Scientist: Our target is a peptidoglycan binding-like domain-containing protein from Calditerricola satsumensis, possibly just one domain of it. The site is a stretch of helices and adjoining loops, and the binder is an antibody Fv.

Target sequence: MVIDGPLFGYAGVEYRKLVRGDRGSLVVLVQNRLRAAGYYKGSCHGVFDGATEYAVKRFQRAWGLPVTGLIGWQDYVALGLIE

Starting design: VH: QVQLQESGPGLVKPSETLSLTCTVSGGSISSGPSLLGWIRQPPGKGLEWIGSIERSGITYYNPSLKSRVTISVDTSKNQFSLKMNSMTAADTAVYYCARKVLEFDDDDDPDDDEIKVYWGQGTLVTVSS VL: QSALTQPPSVSGAPGQRVAISCTGSSANIGGGFGVHWYQQLPRTAPKLLIYGNNNRQSGVPDRFSGSQSGTSASLVITGLQPEDEADYFCQSYASIGGAQVFGTGTKVTVL

A model of the two together, with the target as the first chain:
């Protein structure tokens, strides 16, 4: 597990940058949102794997975000997880 | 093949609520990732984004309009709607609905995905006493 | 509301090159948000030309191209044709609230 970038809290959840290889409940939260939006079709298993990264890139492309495959502040805002 | 059509009153009195519906045909608003939006254009002027609703139900609103706008979706009718309260003459415009869709195959490289944006033909809404 | 700034009009003779600027800020284009370009023919709805700065929509001629640098984007039309006479709008996303922001619009006149 690699943790990178600053932590920030919102609505009782601490958010951080997520990258391929990351694990945990925050990855589950992101996978659930990507699946609800139609970008992700896998199980929400909490592992930021290749399929998750592809879903992130698709989401980013659709929203005019930098297509990084990583989850940062701007991605959380666009996913509707923070304001 | 996908078509969008706005429907609703062309005339609204000052202080009243505008209610518009966009009907989508030729494809389900629930299939694939899409963003359903409302944009307006005062006569002879530019485009202003009003708000959008994402397939998951999350809404996004223009901050300058947020206090008086509600966007909703009815998947069973393949429709999405705009309500805008407290209309004034400054709100006179052509109102467009639009659907932005990312088209992809699950097995494809995301770099090959194509964005398509479908617009309705627009409906003029005049605010006048 | 912070519209992206575009020149009100540009013109060129058939066959010439015109460029349309779209200037934003660090809150949108400068934050890395991609720029879409729309063409609006008279009395019609806008039509997507370019998405994500430089990707042409299927069916859009090669003479349309887009680019982005810093807080600005540009749409270039080479080999200008009479049918290119239209209004052109840029659009990006803002970093706050998932907001979309349109440019002020540019009328292209073919002389």
């Amino acid at each position: 597990m690699v943790i990178d970038g600053p932590l920030f809290g919102y609505a009782g959840v601490e958010y951080r940058k997520l990258v391929r290889g990351d694990r945990g409940s925050l990855v589950v939260l992101v996978q659930n949102r990507l699946r609800a939006a139609g970008y992700y079709k896998g199980s929400c298993h909490g592992v930021f794997d290749g399929a998750t990264e592809y879903a992130v890139k698709r989401f980013q492309r659709a929203w005019g975000l930098p297509v990084t495959g990583l989850i940062g502040w701007q991605d959380y805002v666009a996913l509707g997880l923070i304001e | 093949q996908v078509q969008l059509q706005e429907s609703g009153p062309g005339l609204v009195k000052p202080s009243e609520t505008l209610s518009l519906t966009c009907t989508v045909s030729g494809g389900s608003i629930s299939s694939g990732p899409s963003l359903l939006g409302w944009i307006r254009q005062p006569p002879g002027k530019g485009l202003e984004w009003i708000g959008s609703i994402e397939r998951s139900g999350i809404t996004y609103y223009n901050p300058s309009l947020k206090s008086r706008v509600t966007i909703s979706v009815d998947t069973s009718k393949n429709q999405f709607s705009l309500k805008m309260n407290s209309m004034t003459a400054a709100d006179t415009a052509v109102y467009y609905c639009a659907r932005k869709v990312l088209e992809f195959d699950d097995d494809d490289d995301p770099d090959d995905d194509e964005i398509k944006v479908y617009w309705g033909q627009g409906t003029l809404v005049t605010v006048s006493s | 509301q912070s519209a992206l700034t575009q020149p009100p009009s540009v013109s060129g003779a058939p066959g010439q090159r015109v460029a349309i600027s779209c200037t934003g800020s660090s809150a949108n284009i400068g934050g890395g948000f991609g720029v879409h370009w729309y063409q609006q023919l008279p009395r019609t709805a806008p039509k997507l030309l370019i998405y994500g700065n430089n990707n042409r929509q299927s069916g859009v001629p090669d003479r349309f191209s887009g680019s982005q640098s810093g807080t600005s984007a540009s749409l270039v039309i080479t080999g200008l044709q009479p049918e290119d006479e239209a209004d052109y709008f840029c659009q990006s996303y803002a970093s706050i609230g998932g907001a979309q922001v349109f440019g002020t619009g540019t009328k292209v006149t073919v002389l």

How do they meet?

Colleague: The structures and the effect of every swap are computed predictions, not measurements. Numbering is sequential along each chain, with H: marking the heavy chain, L: the light, and no prefix the target. CDR-H3 gathers around Arg58, while both chains reach Trp63.

Scientist: What does the first step, H:I115W in CDR-H3, do?

Colleague: It ranks about level with the start, which stays. Isoleucine rests against Arg61, whereas the larger tryptophan meets Tyr39 and Ala62, apparently trading one patch for another.

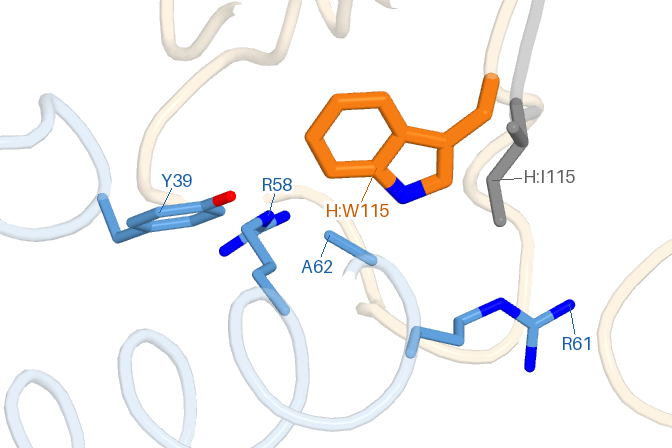
H:I115W near Tyr39, Arg61 and Ala62, with the old side chain gray, the new orange and target residues blue. These views use one predicted model apiece and draw its polar contacts as dashes; the discussion ignores those that don't recur across predictions.

Scientist: And H:F104D, in the same loop?

Colleague: It scores below the start. The ring lies against Arg58, but aspartate only grazes Tyr54, and H:Asp105 and H:Asp108 lose their backbone hydrogen bonds to Arg58. The ring may help seat this loop.

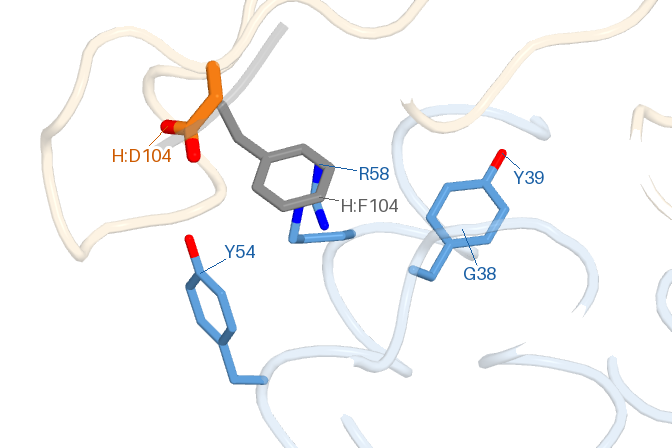
H:F104D with Tyr39, Tyr54 and Arg58.

Scientist: What about H:L35M+L:G31P, in CDR-H1 and CDR-L1?

Colleague: The ranking hardly moves, so the start stands. Methionine, also hydrophobic, takes over leucine's contact with Trp63, while proline, like glycine, only brushes Pro66.

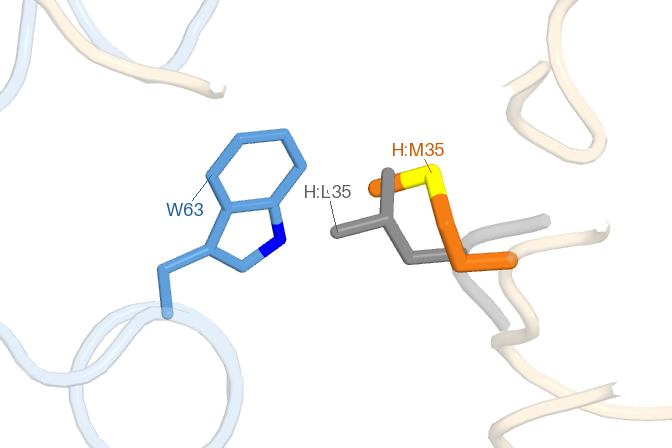
H:L35M beside Trp63.

Scientist: And H:Y60K+L:G31R, in CDR-H2 and CDR-L1?

Colleague: They score about the same as the start and aren't kept. Lysine still lies against Trp63, though without tyrosine's hydrogen bond to the Ala78 backbone. Arginine scarcely reaches Gln74.

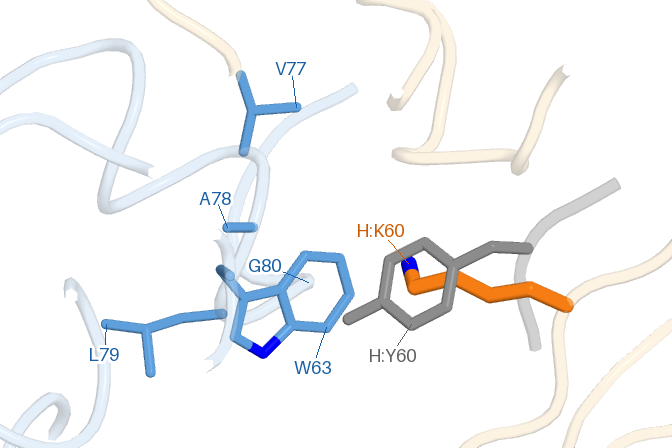
H:Y60K near Trp63 and Ala78.

Scientist: What happens with L:G98L, in CDR-L3?

Colleague: It is predicted to improve binding and becomes the best design so far. Glycine only skims Trp63 and Val77, whereas leucine settles against Trp63 and Ala78, probably covering hydrophobic surface that glycine leaves open. L:Tyr51 also gains contact with Arg61.

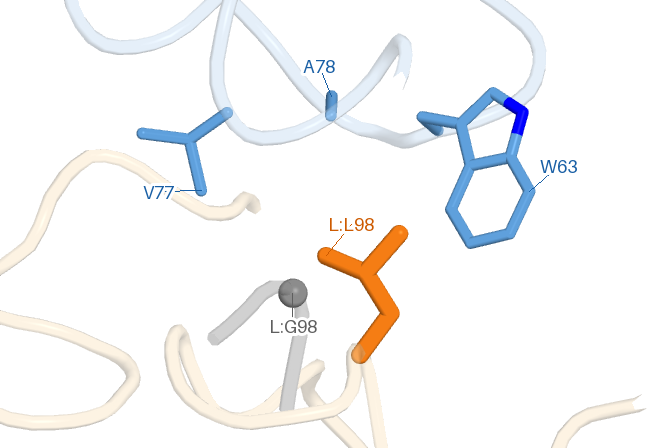
L:G98L with Trp63, Val77 and Ala78.

Scientist: On that background, H:G32R+L:S95N, in CDR-H1 and CDR-L3?

Colleague: The pair ranks worse and is dropped. Neither glycine nor arginine finds a steady partner, and asparagine merely trades a faint touch on Val77 for one on Gln74. Contacts elsewhere come and go, leaving no clear explanation.

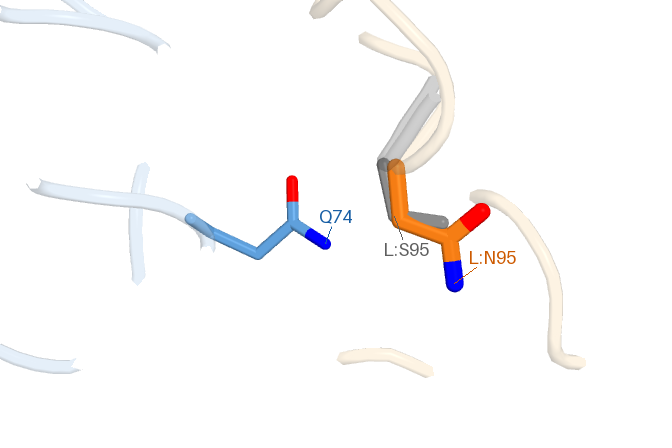
L:S95N near Gln74, with the old binder overlaid on the new pose.

Scientist: How about H:L102I+H:D113K, both in CDR-H3?

Colleague: They score far below the best design so far, and the binder cannot be placed reliably. Beforehand, leucine touches Tyr39, Arg58 and Arg61, and aspartate forms a salt bridge with Arg58. Lysine could repel that arginine, but isoleucine's different branching may matter too.

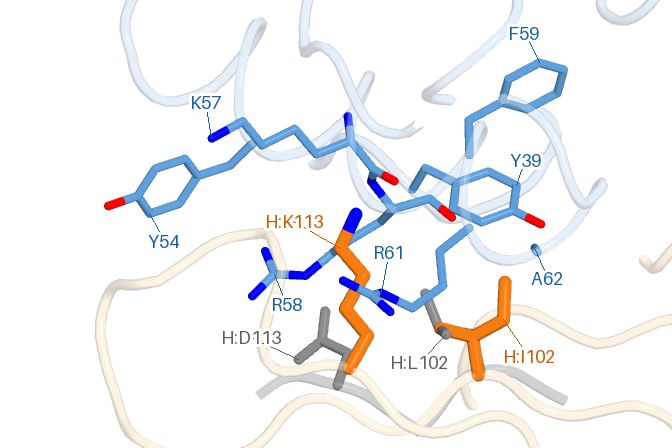
H:L102I+H:D113K overlaid on the earlier design's pose, near Tyr39, Arg58 and Arg61.

Scientist: And H:P110D, also in CDR-H3?

Colleague: That ranks far worse. Proline nestles against Tyr54, Lys57 and Arg58, while aspartate keeps only Tyr54, adding a backbone hydrogen bond there. Proline's shape and rigidity seem more useful than a negative charge, even beside basic residues.

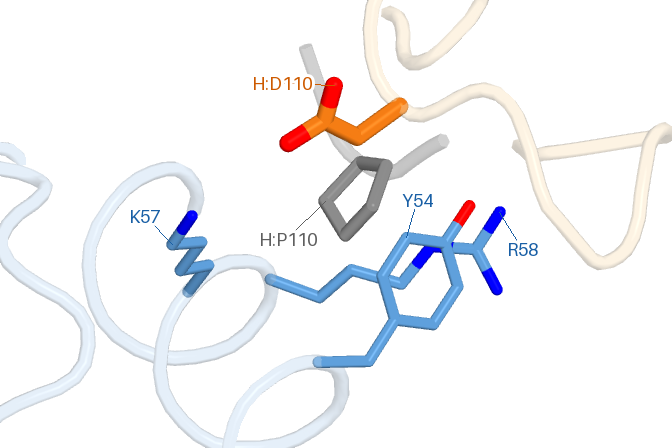
H:P110D with Tyr54, Lys57 and Arg58.

Scientist: What does L:Y93L do in CDR-L3?

Colleague: Predicted binding is essentially unchanged, so tyrosine stays. Leucine preserves the Trp63 contact and adds Gly64 and Leu65, suggesting that an aromatic ring is optional here.

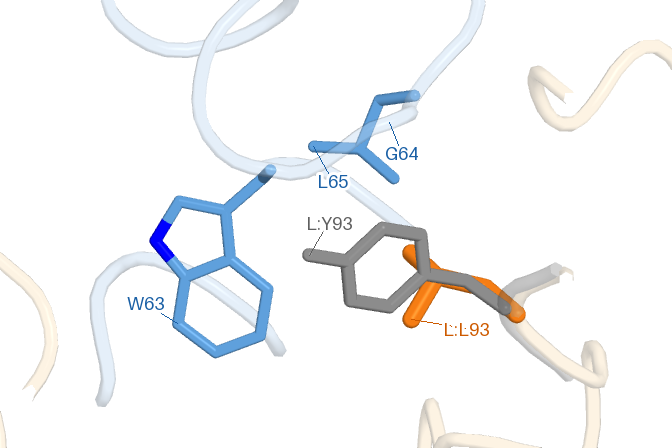
L:Y93L near Trp63, Gly64 and Leu65, with the old binder overlaid on the new pose.

Scientist: And H:L35Y+H:K100R, in CDR-H1 and CDR-H3?

Colleague: This step scores above the best design so far, and both swaps carry forward alongside L:G98L. Tyrosine lies against Trp63, which leucine by now only grazes. Where lysine hardly reaches Ala62, arginine rests against it and hydrogen-bonds to its backbone and to Tyr39. The broader ring and arginine's extra hydrogen-bond donors could both help, but neither is tested alone.

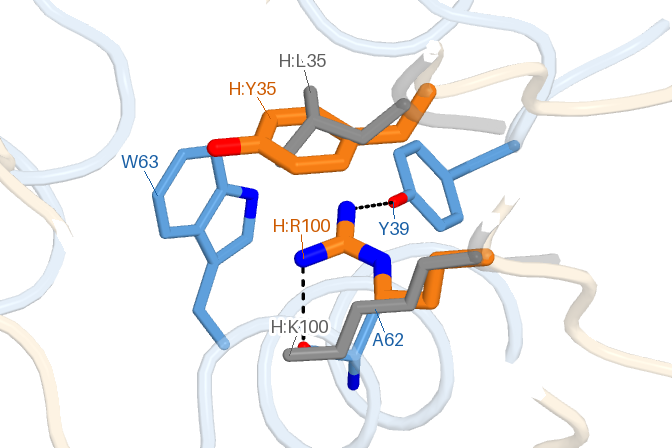
H:L35Y+H:K100R with Tyr39, Ala62 and Trp63.

Scientist: From there, H:Y60H+H:I115W?

Colleague: They are predicted to impair binding greatly. The shorter histidine loses tyrosine's hydrogen bond to Arg33 and its contact with Trp63, while tryptophan keeps Ala62 but loses Arg61. Since H:I115W alone is neutral in the starting design, histidine is the likelier cause, though the background differs.

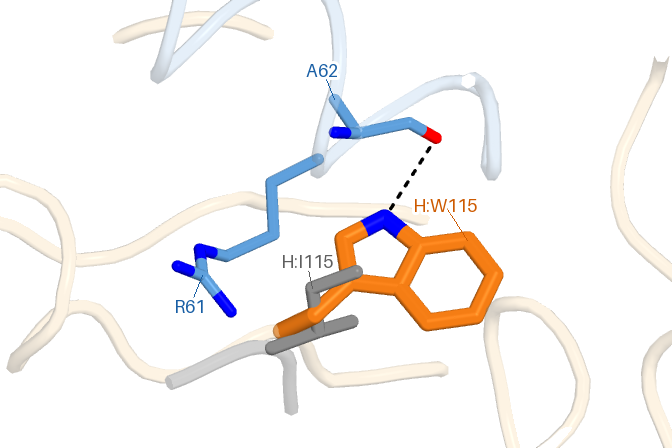
H:I115W beside Arg61 and Ala62.

Scientist: What about H:S56N+H:D113S, in CDR-H2 and CDR-H3?

Colleague: That combination ranks worse. Asparagine still hydrogen-bonds to Ala36, but loses the snug fit and backbone-to-backbone pairing. H:Ser113 bonds to Arg61 in place of the Arg58 salt bridge. Either loss could be responsible.

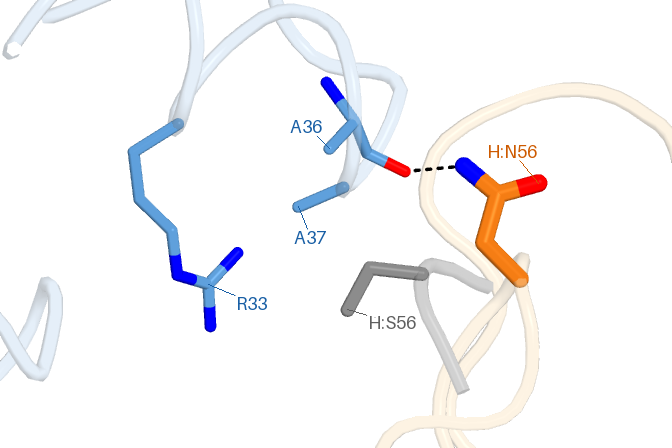
H:S56N near Arg33, Ala36 and Ala37.

Scientist: And H:F104L+L:F33Y, in CDR-H3 and CDR-L1?

Colleague: They score far below the best design so far. Leucine retains Arg58, and tyrosine retains Leu65 while adding a hydrogen bond to the Gln74 backbone. Elsewhere, H:Ser56 loses its backbone bond with Ala36 and H:Ile115 leaves Arg61, but the contacts hardly explain so large a drop.

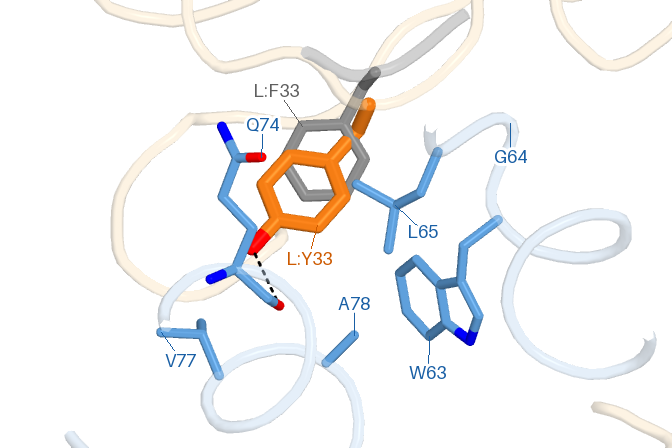
L:F33Y with Leu65 and Gln74.

Scientist: How does H:R55Q+L:F33G fare, in CDR-H2 and CDR-L1?

Colleague: It ranks far worse. Glutamine preserves arginine's contact with Ala37, whereas glycine gives up Leu65 for a backbone bond with Gly64. Removing the ring may uncover hydrophobic surface and loosen the loop, although that swap isn't isolated.

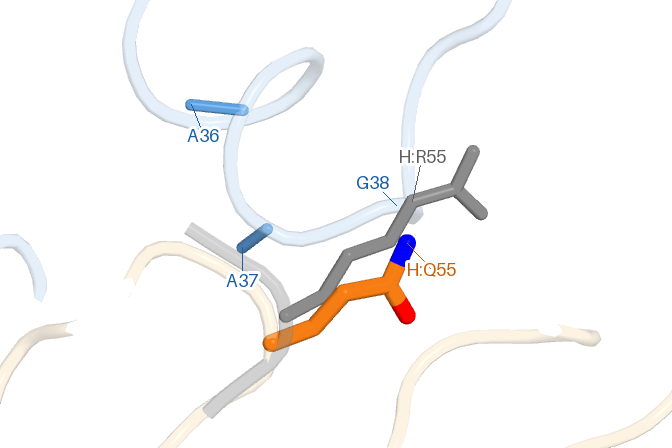
H:R55Q beside Ala36, Ala37 and Gly38.

Scientist: And H:I58W+H:F104D, in CDR-H2 and CDR-H3?

Colleague: It roughly ties with the best design so far, which stays. Tryptophan lies against Arg33 and Gly80, where isoleucine only brushes Arg33. Aspartate mostly gives up the ring's contact with Arg58. As H:F104D alone ranks worse in the starting design, tryptophan may be compensating.

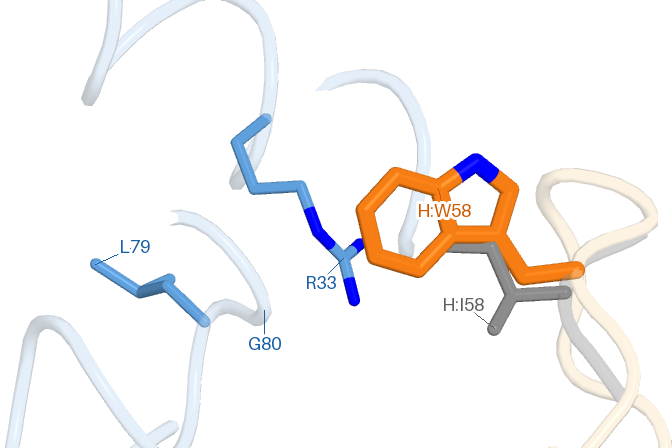
H:I58W with Arg33, Leu79 and Gly80.

Scientist: What about H:G32E+L:F33L?

Colleague: The pair is predicted to impair binding. Glutamate finds no lasting partner, and leucine shifts from phenylalanine's place on Leu65 to Gln74, Val77 and Ala78. H:Tyr60 and L:Leu98 both lose Trp63, and L:Gly34 loses its backbone bond with Gly64, so disturbed neighbours may explain the cost.

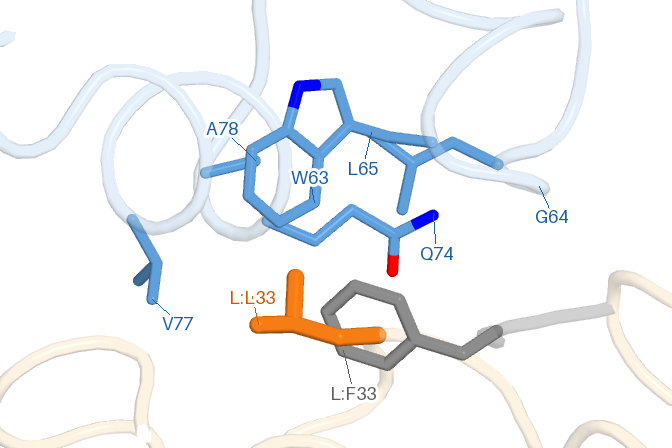
L:F33L near Leu65, Gln74, Val77 and Ala78.

Scientist: And L:G34A, in CDR-L1?

Colleague: Alanine scores below glycine. It keeps the backbone bond with Gly64 and presses against that residue, while elsewhere the backbone bond between H:Ser56 and Ala36 disappears. Even a methyl group may nudge the binder at such close range.

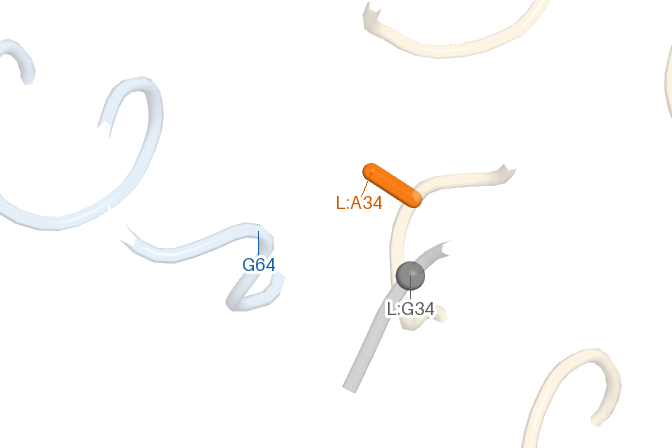
L:G34A beside Gly64.

Scientist: Which design is best overall?

Colleague: The one carrying H:L35Y+H:K100R+L:G98L. It ranks far better than the start, and its predicted interface is moderately confident.

Final design: VH: QVQLQESGPGLVKPSETLSLTCTVSGGSISSGPSYLGWIRQPPGKGLEWIGSIERSGITYYNPSLKSRVTISVDTSKNQFSLKMNSMTAADTAVYYCARRVLEFDDDDDPDDDEIKVYWGQGTLVTVSS VL: QSALTQPPSVSGAPGQRVAISCTGSSANIGGGFGVHWYQQLPRTAPKLLIYGNNNRQSGVPDRFSGSQSGTSASLVITGLQPEDEADYFCQSYASIGLAQVFGTGTKVTVL

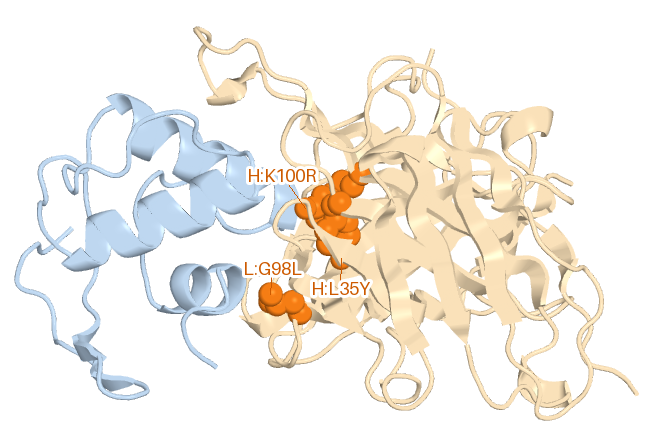
The final complex, with the target pale blue, the binder pale orange and side chains changed from the start as orange spheres.

Scientist: So what does this target want from a binder?

Colleague: The predictions favor hydrophobic cover around Trp63, from L:Leu98, H:Tyr35, H:Tyr60 and tyrosine or leucine at L:93. H:Arg100, tested only together with H:Tyr35, supplies hydrogen bonds to Tyr39 and the Ala62 backbone. Around Arg58, they favor rigid H:Pro110, nonpolar H:Leu102 and H:Phe104, and acidic H:Asp113. L:Phe33 covers Leu65, while small H:Ser56 and L:Gly34 pair with the target's backbone.

They argue against trading CDR-H3's rings for aspartate merely because the target is basic there, and against enlarging L:Gly34. Replacing H:Asp113 or L:Phe33, or putting histidine at H:60, also looks unfavorable, though that evidence comes only from paired swaps.